Shaping a minibinder for dihydrofolate reductase

This site on dihydrofolate reductase posed a problem of mixed chemistry. Hydrophobic side chains lay beside lysines and flexible loops, so a binder had to cover a greasy surface without leaving charges or backbone groups short of partners. Nothing was tested at the bench: the structures and all effects on binding were computed.

Target sequence: MPSNTGITATGAIPIRAAIVAMSANRVIGQAGGLPWHYPEDLKRFKRLTLDTTIIMGRRTWESIGSKALPGRQNKVITRTILNHVPCFSSVQAALDSCSGDIWFIGGAQLYIEALKYCNFVDVTWVPDQVEGENLVYFPELDRSLWDAGPRLAFATDPRLACQRFTRR

Starting binder, 70 residues: NIIKKIIKAFAKALNSSNKKLFEEFYRGYYSILFQIYVGLGDEPSEEDKKLLKQLEKLFEKFKEAFKKKQ

Computed backbone of the complex, before any changes:
Amino acid sequence: MPSNTGITATGAIPIRAAIVAMSANRVIGQAGGLPWHYPEDLKRFKRLTLDTTIIMGRRTWESIGSKALPGRQNKVITRTILNHVPCFSSVQAALDSCSGDIWFIGGAQLYIEALKYCNFVDVTWVPDQVEGENLVYFPELDRSLWDAGPRLAFATDPRLACQRFTRR
Amino acid sequence: NIIKKIIKAFAKALNSSNKKLFEEFYRGYYSILFQIYVGLGDEPSEEDKKLLKQLEKLFEKFKEAFKKKQ
Repeated sequence: MPSNTGITATGAIPIRAAIVAMSANRVIGQAGGLPWHYPEDLKRFKRLTLDTTIIMGRRTWESIGSKALPGRQNKVITRTILNHVPCFSSVQAALDSCSGDIWFIGGAQLYIEALKYCNFVDVTWVPDQVEGENLVYFPELDRSLWDAGPRLAFATDPRLACQRFTRR
Repeated sequence: NIIKKIIKAFAKALNSSNKKLFEEFYRGYYSILFQIYVGLGDEPSEEDKKLLKQLEKLFEKFKEAFKKKQ
């Protein structure tokens, strides 16, 4: 049975948000992977995204194993056809197919194109300092357009903090 | 138990002088853990929690070994 993928039970405006874990200098990946691993962030990601739609670019689809994450609708922005996942040639096309809450989950090019559609950005700050080649970054958030919310340490792993940036 | 199989594979790769196998496991680690932690499933059993802690410790050894090879 599909989860609650339609309009929310109350008719409230659905979430349109980006969710991302990054270093202080905005690194979100390196060489096709991540140089860190924080289970408490992954558990939070699951809690936030269950029963929603997640939208991602092709490289992010590959990085999560080219396999749909269950319990949520998976949609991929790509101009190629991928097996067993709905594909769209643009963010707008993917959004037109959606109802209910939506999370953009990466990668960098998707975030660049999707931020204009987002009400907020949910950031997990990781303590790692990532150096070397092939770094991938989250786009800078224009502070004239985005209000920083409180930075809250994870109770379960104080190395991590979450912070939401809300569009003005 | 799939987590036990993953741990065994990582332990063998960590002790191997096979650089290609080591790099494959380092780059693939995120997708494996993402599917374990983010995939649909009930709360982990106590056995699974213990195994996941073992896997985390093993990955930390992979990170240190990878740093030394750069």

The binder's second helix laid F34, Y37 and V38 across a patch formed by target P39, L42, F45, I64 and L69. The following loop met target K46, and the third helix touched target H37. Each step changed binder residues in the baseline, the best design up to that point.

Step 1 combined Y37E, V38D and K63S, with a predicted effect unfavorable for binding. No reliable pose emerged. Binder Y37 had covered target P39, L42 and K43, and V38 had nestled among L42, F45, K46 and L69. Burying acids there was probably costly despite the lysines, though the third-helix change at K63, which had grazed target P35, could have contributed.

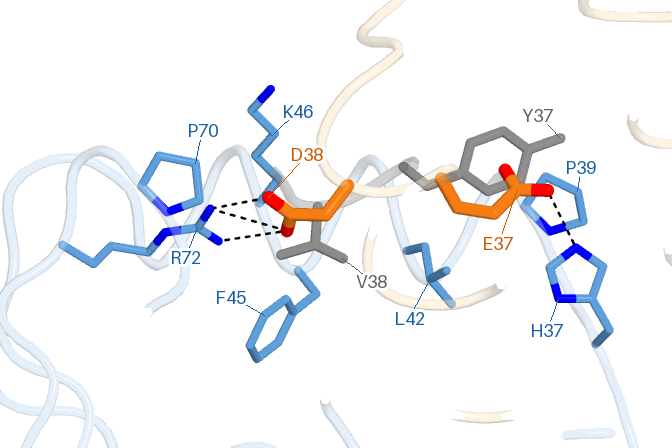
Binder V38D and Y37E near target P39, L42, F45 and K46, with old side chains gray, new ones orange and target residues blue. In every panel, a dashed line is a polar contact in that particular model; the text counts only contacts that most of the models share.

With Y30I, Q35F and L40M in step 2, modelled association was disfavored relative to the baseline, and the pose was uncertain. Binder Y30 had rested on target L34, L40 on P70, and Q35 had hydrogen-bonded to the backbone of I64. Phenylalanine cannot supply that bond, but no change was isolated.

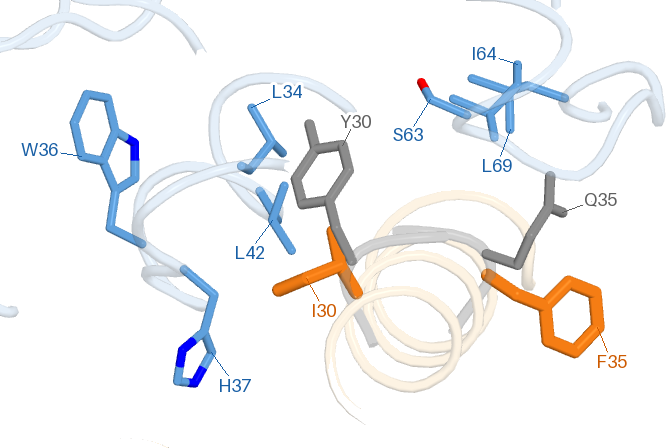
Binder Y30I and Q35F near target L34, S63, I64 and L69.

Step 3, Y37M with V38I and E56F, was predicted to be strongly detrimental. Binder positions 37 and 38 stayed hydrophobic, so their shape may have mattered, as may replacing E56 against target H37. Without a trustworthy pose, these possibilities could not be separated.

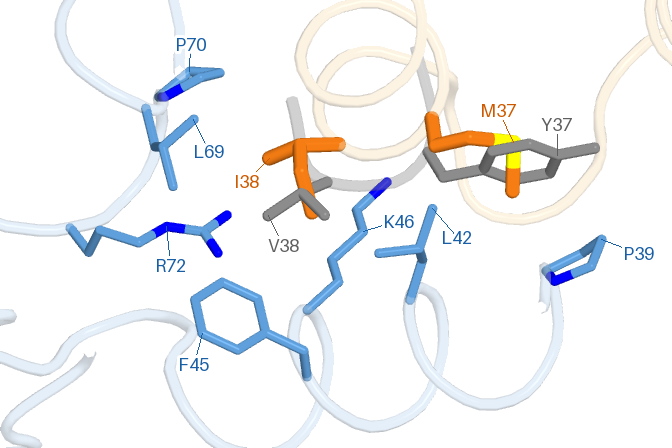
Binder V38I and Y37M near target P39, L42, F45 and L69.

Our model estimated that L33I and G39M, in step 4, greatly diminished binding, leaving no dependable pose. Binder L33 had leaned on target H37, while G39, just past the second helix, had hydrogen-bonded through its backbone to target K46. Glycine allows turns that other residues strain to make, and this loop may have needed one.

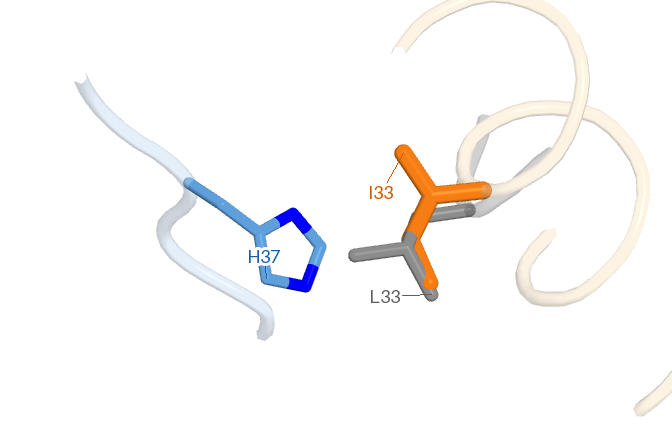
Binder L33I beside target H37.

The G39A and F59I mutant of step 5 was expected to bind far less avidly than the baseline, again without a settled pose. That fitted a need for glycine, although losing the binder's F59 ring from target H37 could also have been responsible.

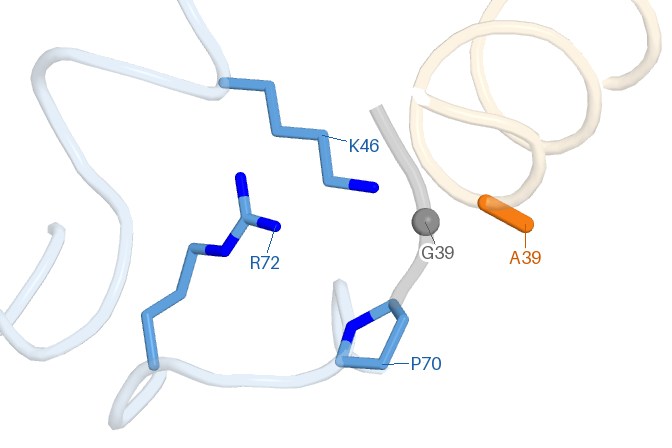
Binder G39A near target K46, P70 and R72.

Step 6 tried G41R alone, and its computed effect was highly unfavorable. The backbone of this binder loop glycine had also bonded to target K46. No convincing pose remained; arginine may have distorted the turn or brought positive charge too near target K43 and K46.

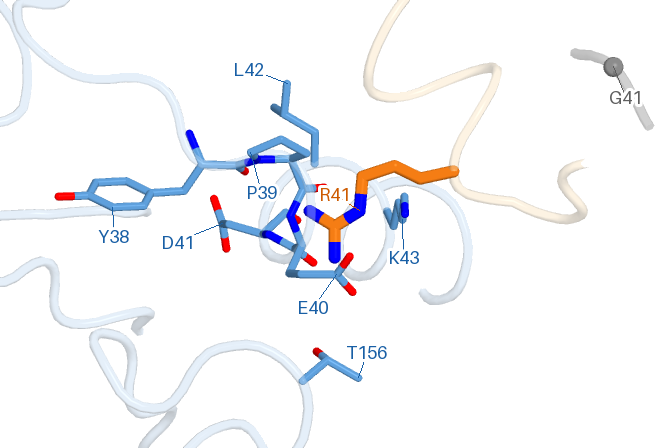
Binder G41R, laid onto the earlier design's pose, near target P39, E40, L42 and K43.

For the binder carrying L33Q in step 7, predicted association was on par with the baseline. Glutamine kept leucine's contact with target H37 and added a hydrogen bond to it, perhaps just repaying the cost of taking an amide out of water. Leucine stayed.

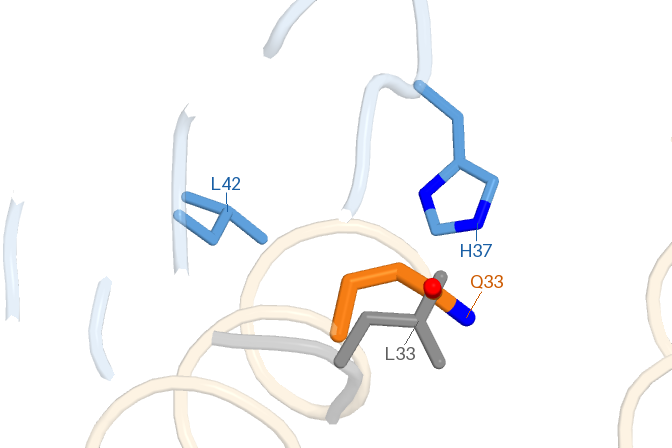
Binder L33Q near target H37 and L42.

In step 8, K63E was detrimental to modelled binding and left the pose unresolved. The lysine's faint contact with target P35 hardly explained this, though an acid may have been repelled by nearby target D128.

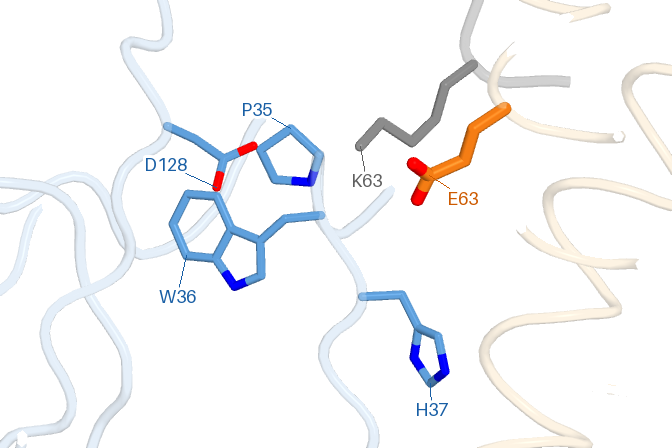
Binder K63E near target P35, W36, H37 and D128.

Our model estimated that R27I and Y30Q, in step 9, boosted binding. On the second helix, R27 had only brushed target A31, whereas isoleucine settled against target S63. Binder Q30 kept tyrosine's contact with target L34 and added hydrogen bonds to its backbone and to S63. An amide seemed well suited to these exposed polar groups, although the credit belonged to the pair. Both changes entered the baseline.

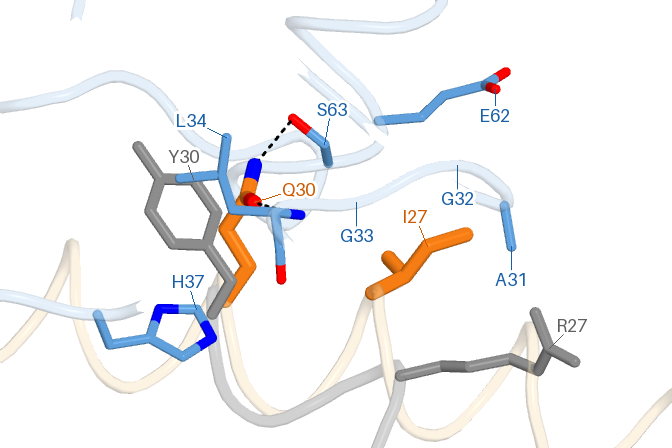
Binder Y30Q and R27I near target A31, L34 and S63.

The step 10 mutant, with I27S, F34M and Q35R, was expected to bind about as well as the baseline. Serine traded packing on target S63 for a bond to the E62 backbone. Methionine kept target I64 and L69 but exchanged L42 for F45, and arginine bonded to the backbone of target K67 and A68. Binder Q30 lost its hydrogen bonds, so gains and losses may have cancelled. None of these changes was kept.

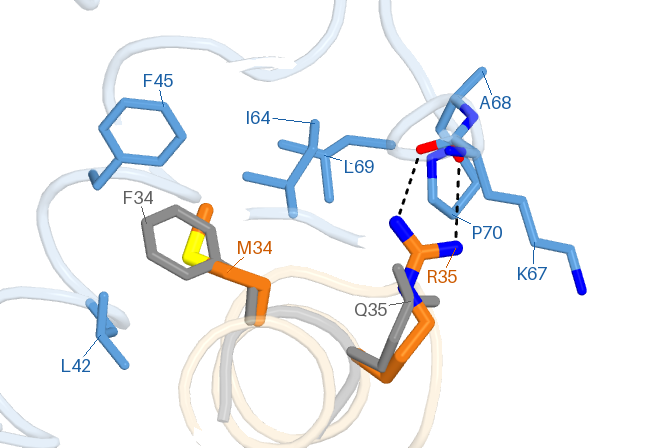
Binder F34M and Q35R near target F45, I64, K67, A68 and L69.

Step 11 introduced L40F, with a strongly unfavorable predicted effect. Leucine in the binder loop had rested on target P70; phenylalanine lost that contact and made a backbone bond to K46. Binder Q30 also lost its bond to target S63, and binder E43 its salt bridge to target K43. The rigid ring may have fitted poorly and shifted the binder.

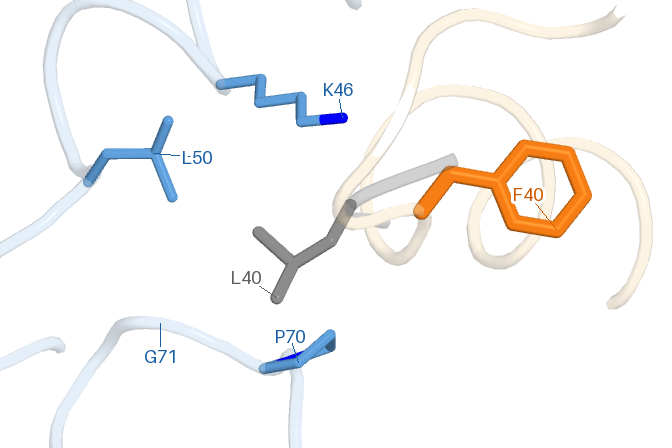
Binder L40F near target K46, L50 and P70.

With S31E, V38A and E43Y in step 12, computed association roughly matched the baseline, which stood. Glutamate moved binder position 31 from target I64 toward G65, still touching S63. Alanine kept only target F45 and the backbone bond to R72, and tyrosine gave up the K43 salt bridge. Binder Q30 lost contacts too, but new ones, from I27 to target G32 and Q35 to target K67, perhaps compensated.

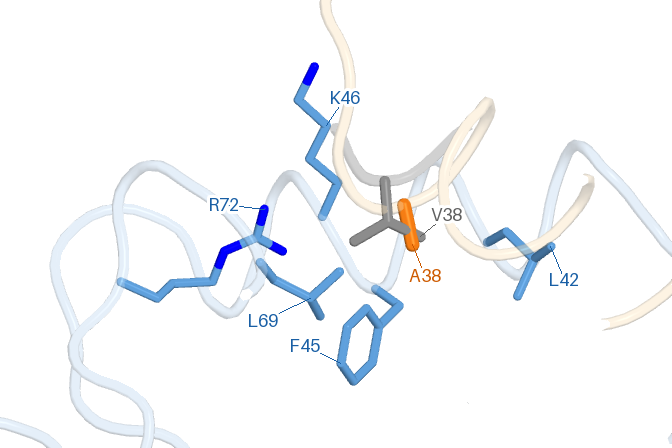
Binder V38A near target L42, F45, L69 and R72.

In step 13, I27L with F34V was predicted to be detrimental. Leucine left target S63 and scarcely reached G32. Valine held target I64 and L69 but lost L42, suggesting that it was too short for the patch, though either change could have cost binding.

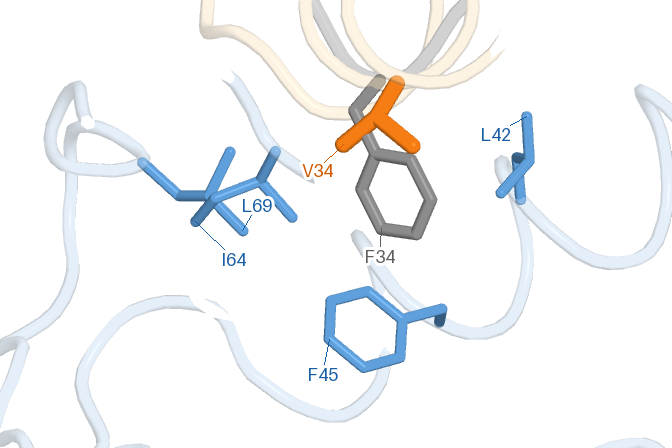
Binder F34V near target L42, F45, I64 and L69.

Our model estimated that Q70W, in step 14, made little difference to binding. The binder's terminal glutamine had touched target E133, while tryptophan found no lasting partner. That contact was apparently dispensable, and the baseline stood.

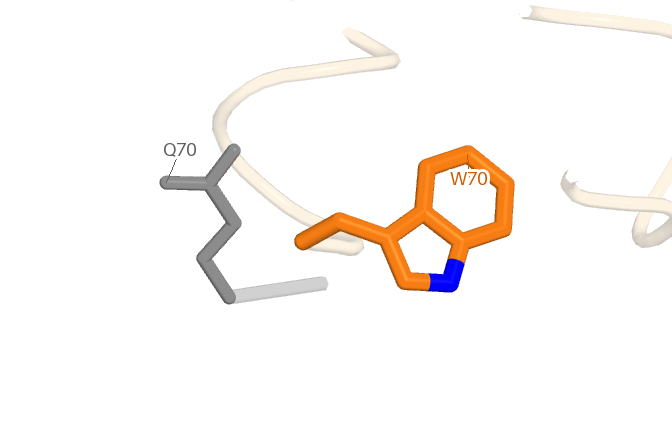
Binder Q70W, with the old binder laid onto the new pose and no target residue close enough to draw.

The Y26I and L40F mutant of step 15 was expected to bind less avidly than the baseline. Isoleucine, on the second helix, kept tyrosine's contact with target G33. Phenylalanine again lost P70 and only skimmed K46, making it the likelier cause given step 11.

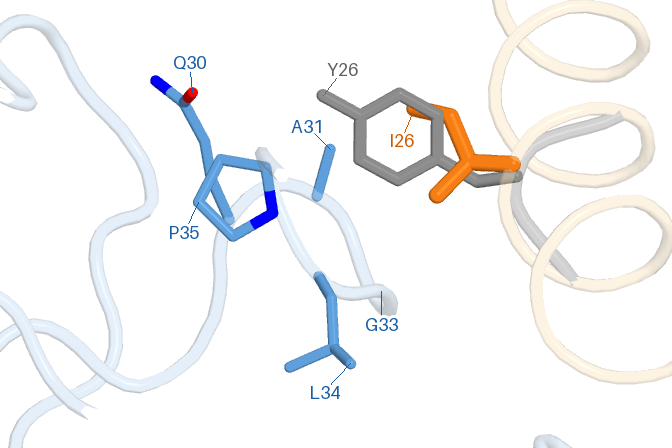
Binder Y26I near target A31, G33, L34 and P35.

Step 16 paired Y26F with S31A, and the modelled effect was unfavorable. The ring left target G33 and barely reached L34. Alanine still touched target I64, but serine's backbone bond to S63 was gone. Binder F59 gained contact with target W36, evidently too little to offset these losses.

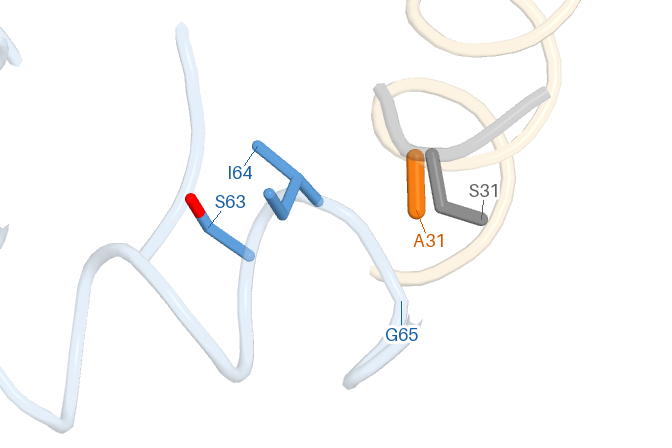
Binder S31A near target S63, I64 and G65.

For the binder carrying Y26F, K63V and K67R in step 17, predicted association was strongly favored over the baseline. F26 now sat against target L34. On the third helix, valine traded lysine's bond to the target P35 backbone for packing on W36. Binder K67 had lacked a steady partner, but arginine lay on P35, bonded to the backbones of P35 and Q129, and formed a salt bridge with target D128. Its broad guanidinium group plausibly suited this cluster of oxygens.

Elsewhere, binder Q30 exchanged its bond to target S63 for one to the W36 backbone, Q35 bonded to the backbone of target K67, and the E43 salt bridge disappeared. The third helix offered the likeliest explanation, but no change was isolated. All three were carried forward.

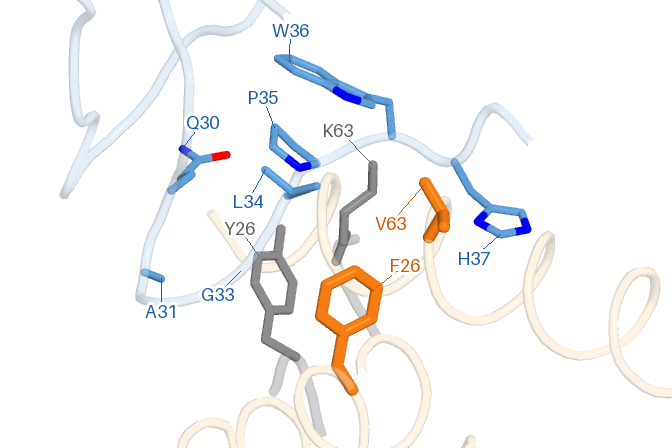
Binder Y26F and K63V near target G33, L34, P35 and W36.

In step 18, S16I was beneficial to computed binding and joined the baseline. Neither residue at this binder loop position steadily touched the target, and binder L40 lost a contact with target G71, so the contacts did not explain the gain.

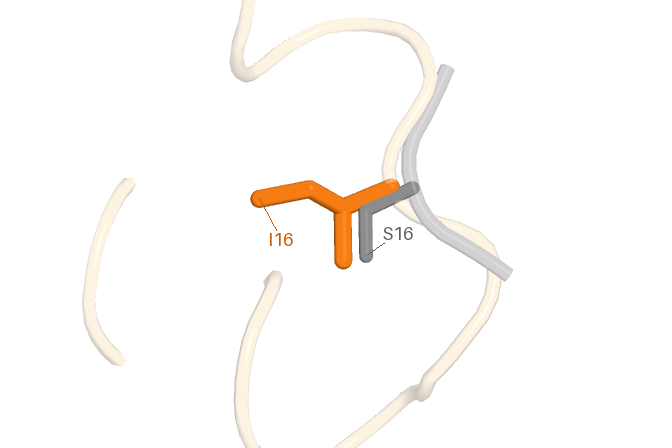
Binder S16I, with no target residue close enough to draw.

Our model estimated that E56D, in step 19, left binding essentially unchanged. The shorter acid preserved both the packing and the hydrogen bond to target H37, and glutamate was retained.

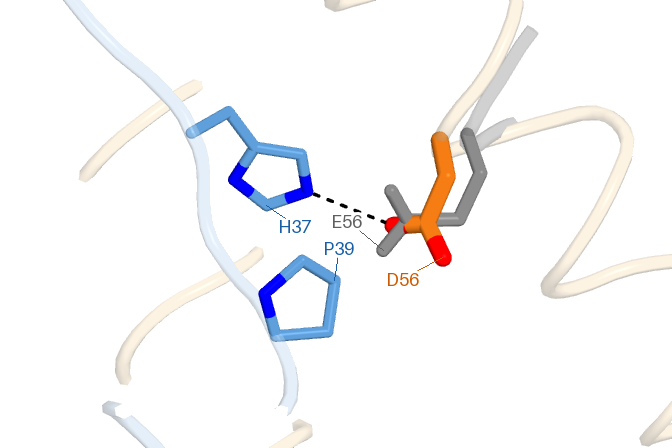
Binder E56D near target H37 and P39.

The best design came from step 18 and carried S16I, Y26F, R27I, Y30Q, K63V and K67R. It had a confidently modelled interface and was predicted to bind far better than the start.

Final binder: NIIKKIIKAFAKALNISNKKLFEEFFIGYQSILFQIYVGLGDEPSEEDKKLLKQLEKLFEKFVEAFRKKQ

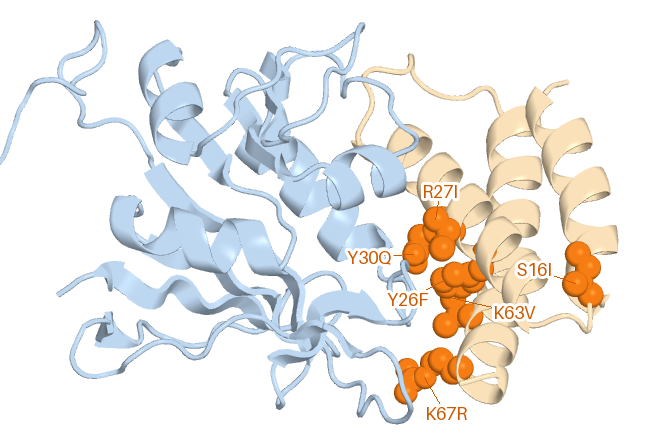
The whole final complex, with the target pale blue, the binder pale orange and side chains that differ from the start as orange spheres.

The predictions favored hydrophobic binder residues F34, Y37 and V38 over the target patch around L42, F45 and L69, although methionine at 34 and alanine at 38 were tolerated in combinations. They favored keeping glycines at binder positions 39 and 41 beside target K46, with leucine at 40 against P70. Target H37 accepted leucine or glutamine at binder 33 and either acid at 56.

Around that core, the favored binder had amides at 30 and 35 for exposed target backbone, nonpolar F26, I27 and V63 against the target loop from G32 to W36, and R67 reaching target D128. The predictions argued against arginine at binder 41, phenylalanine at 40 and glutamate at 63 and, less directly, against acids at 37 and 38, valine at 34 or any replacement for G39.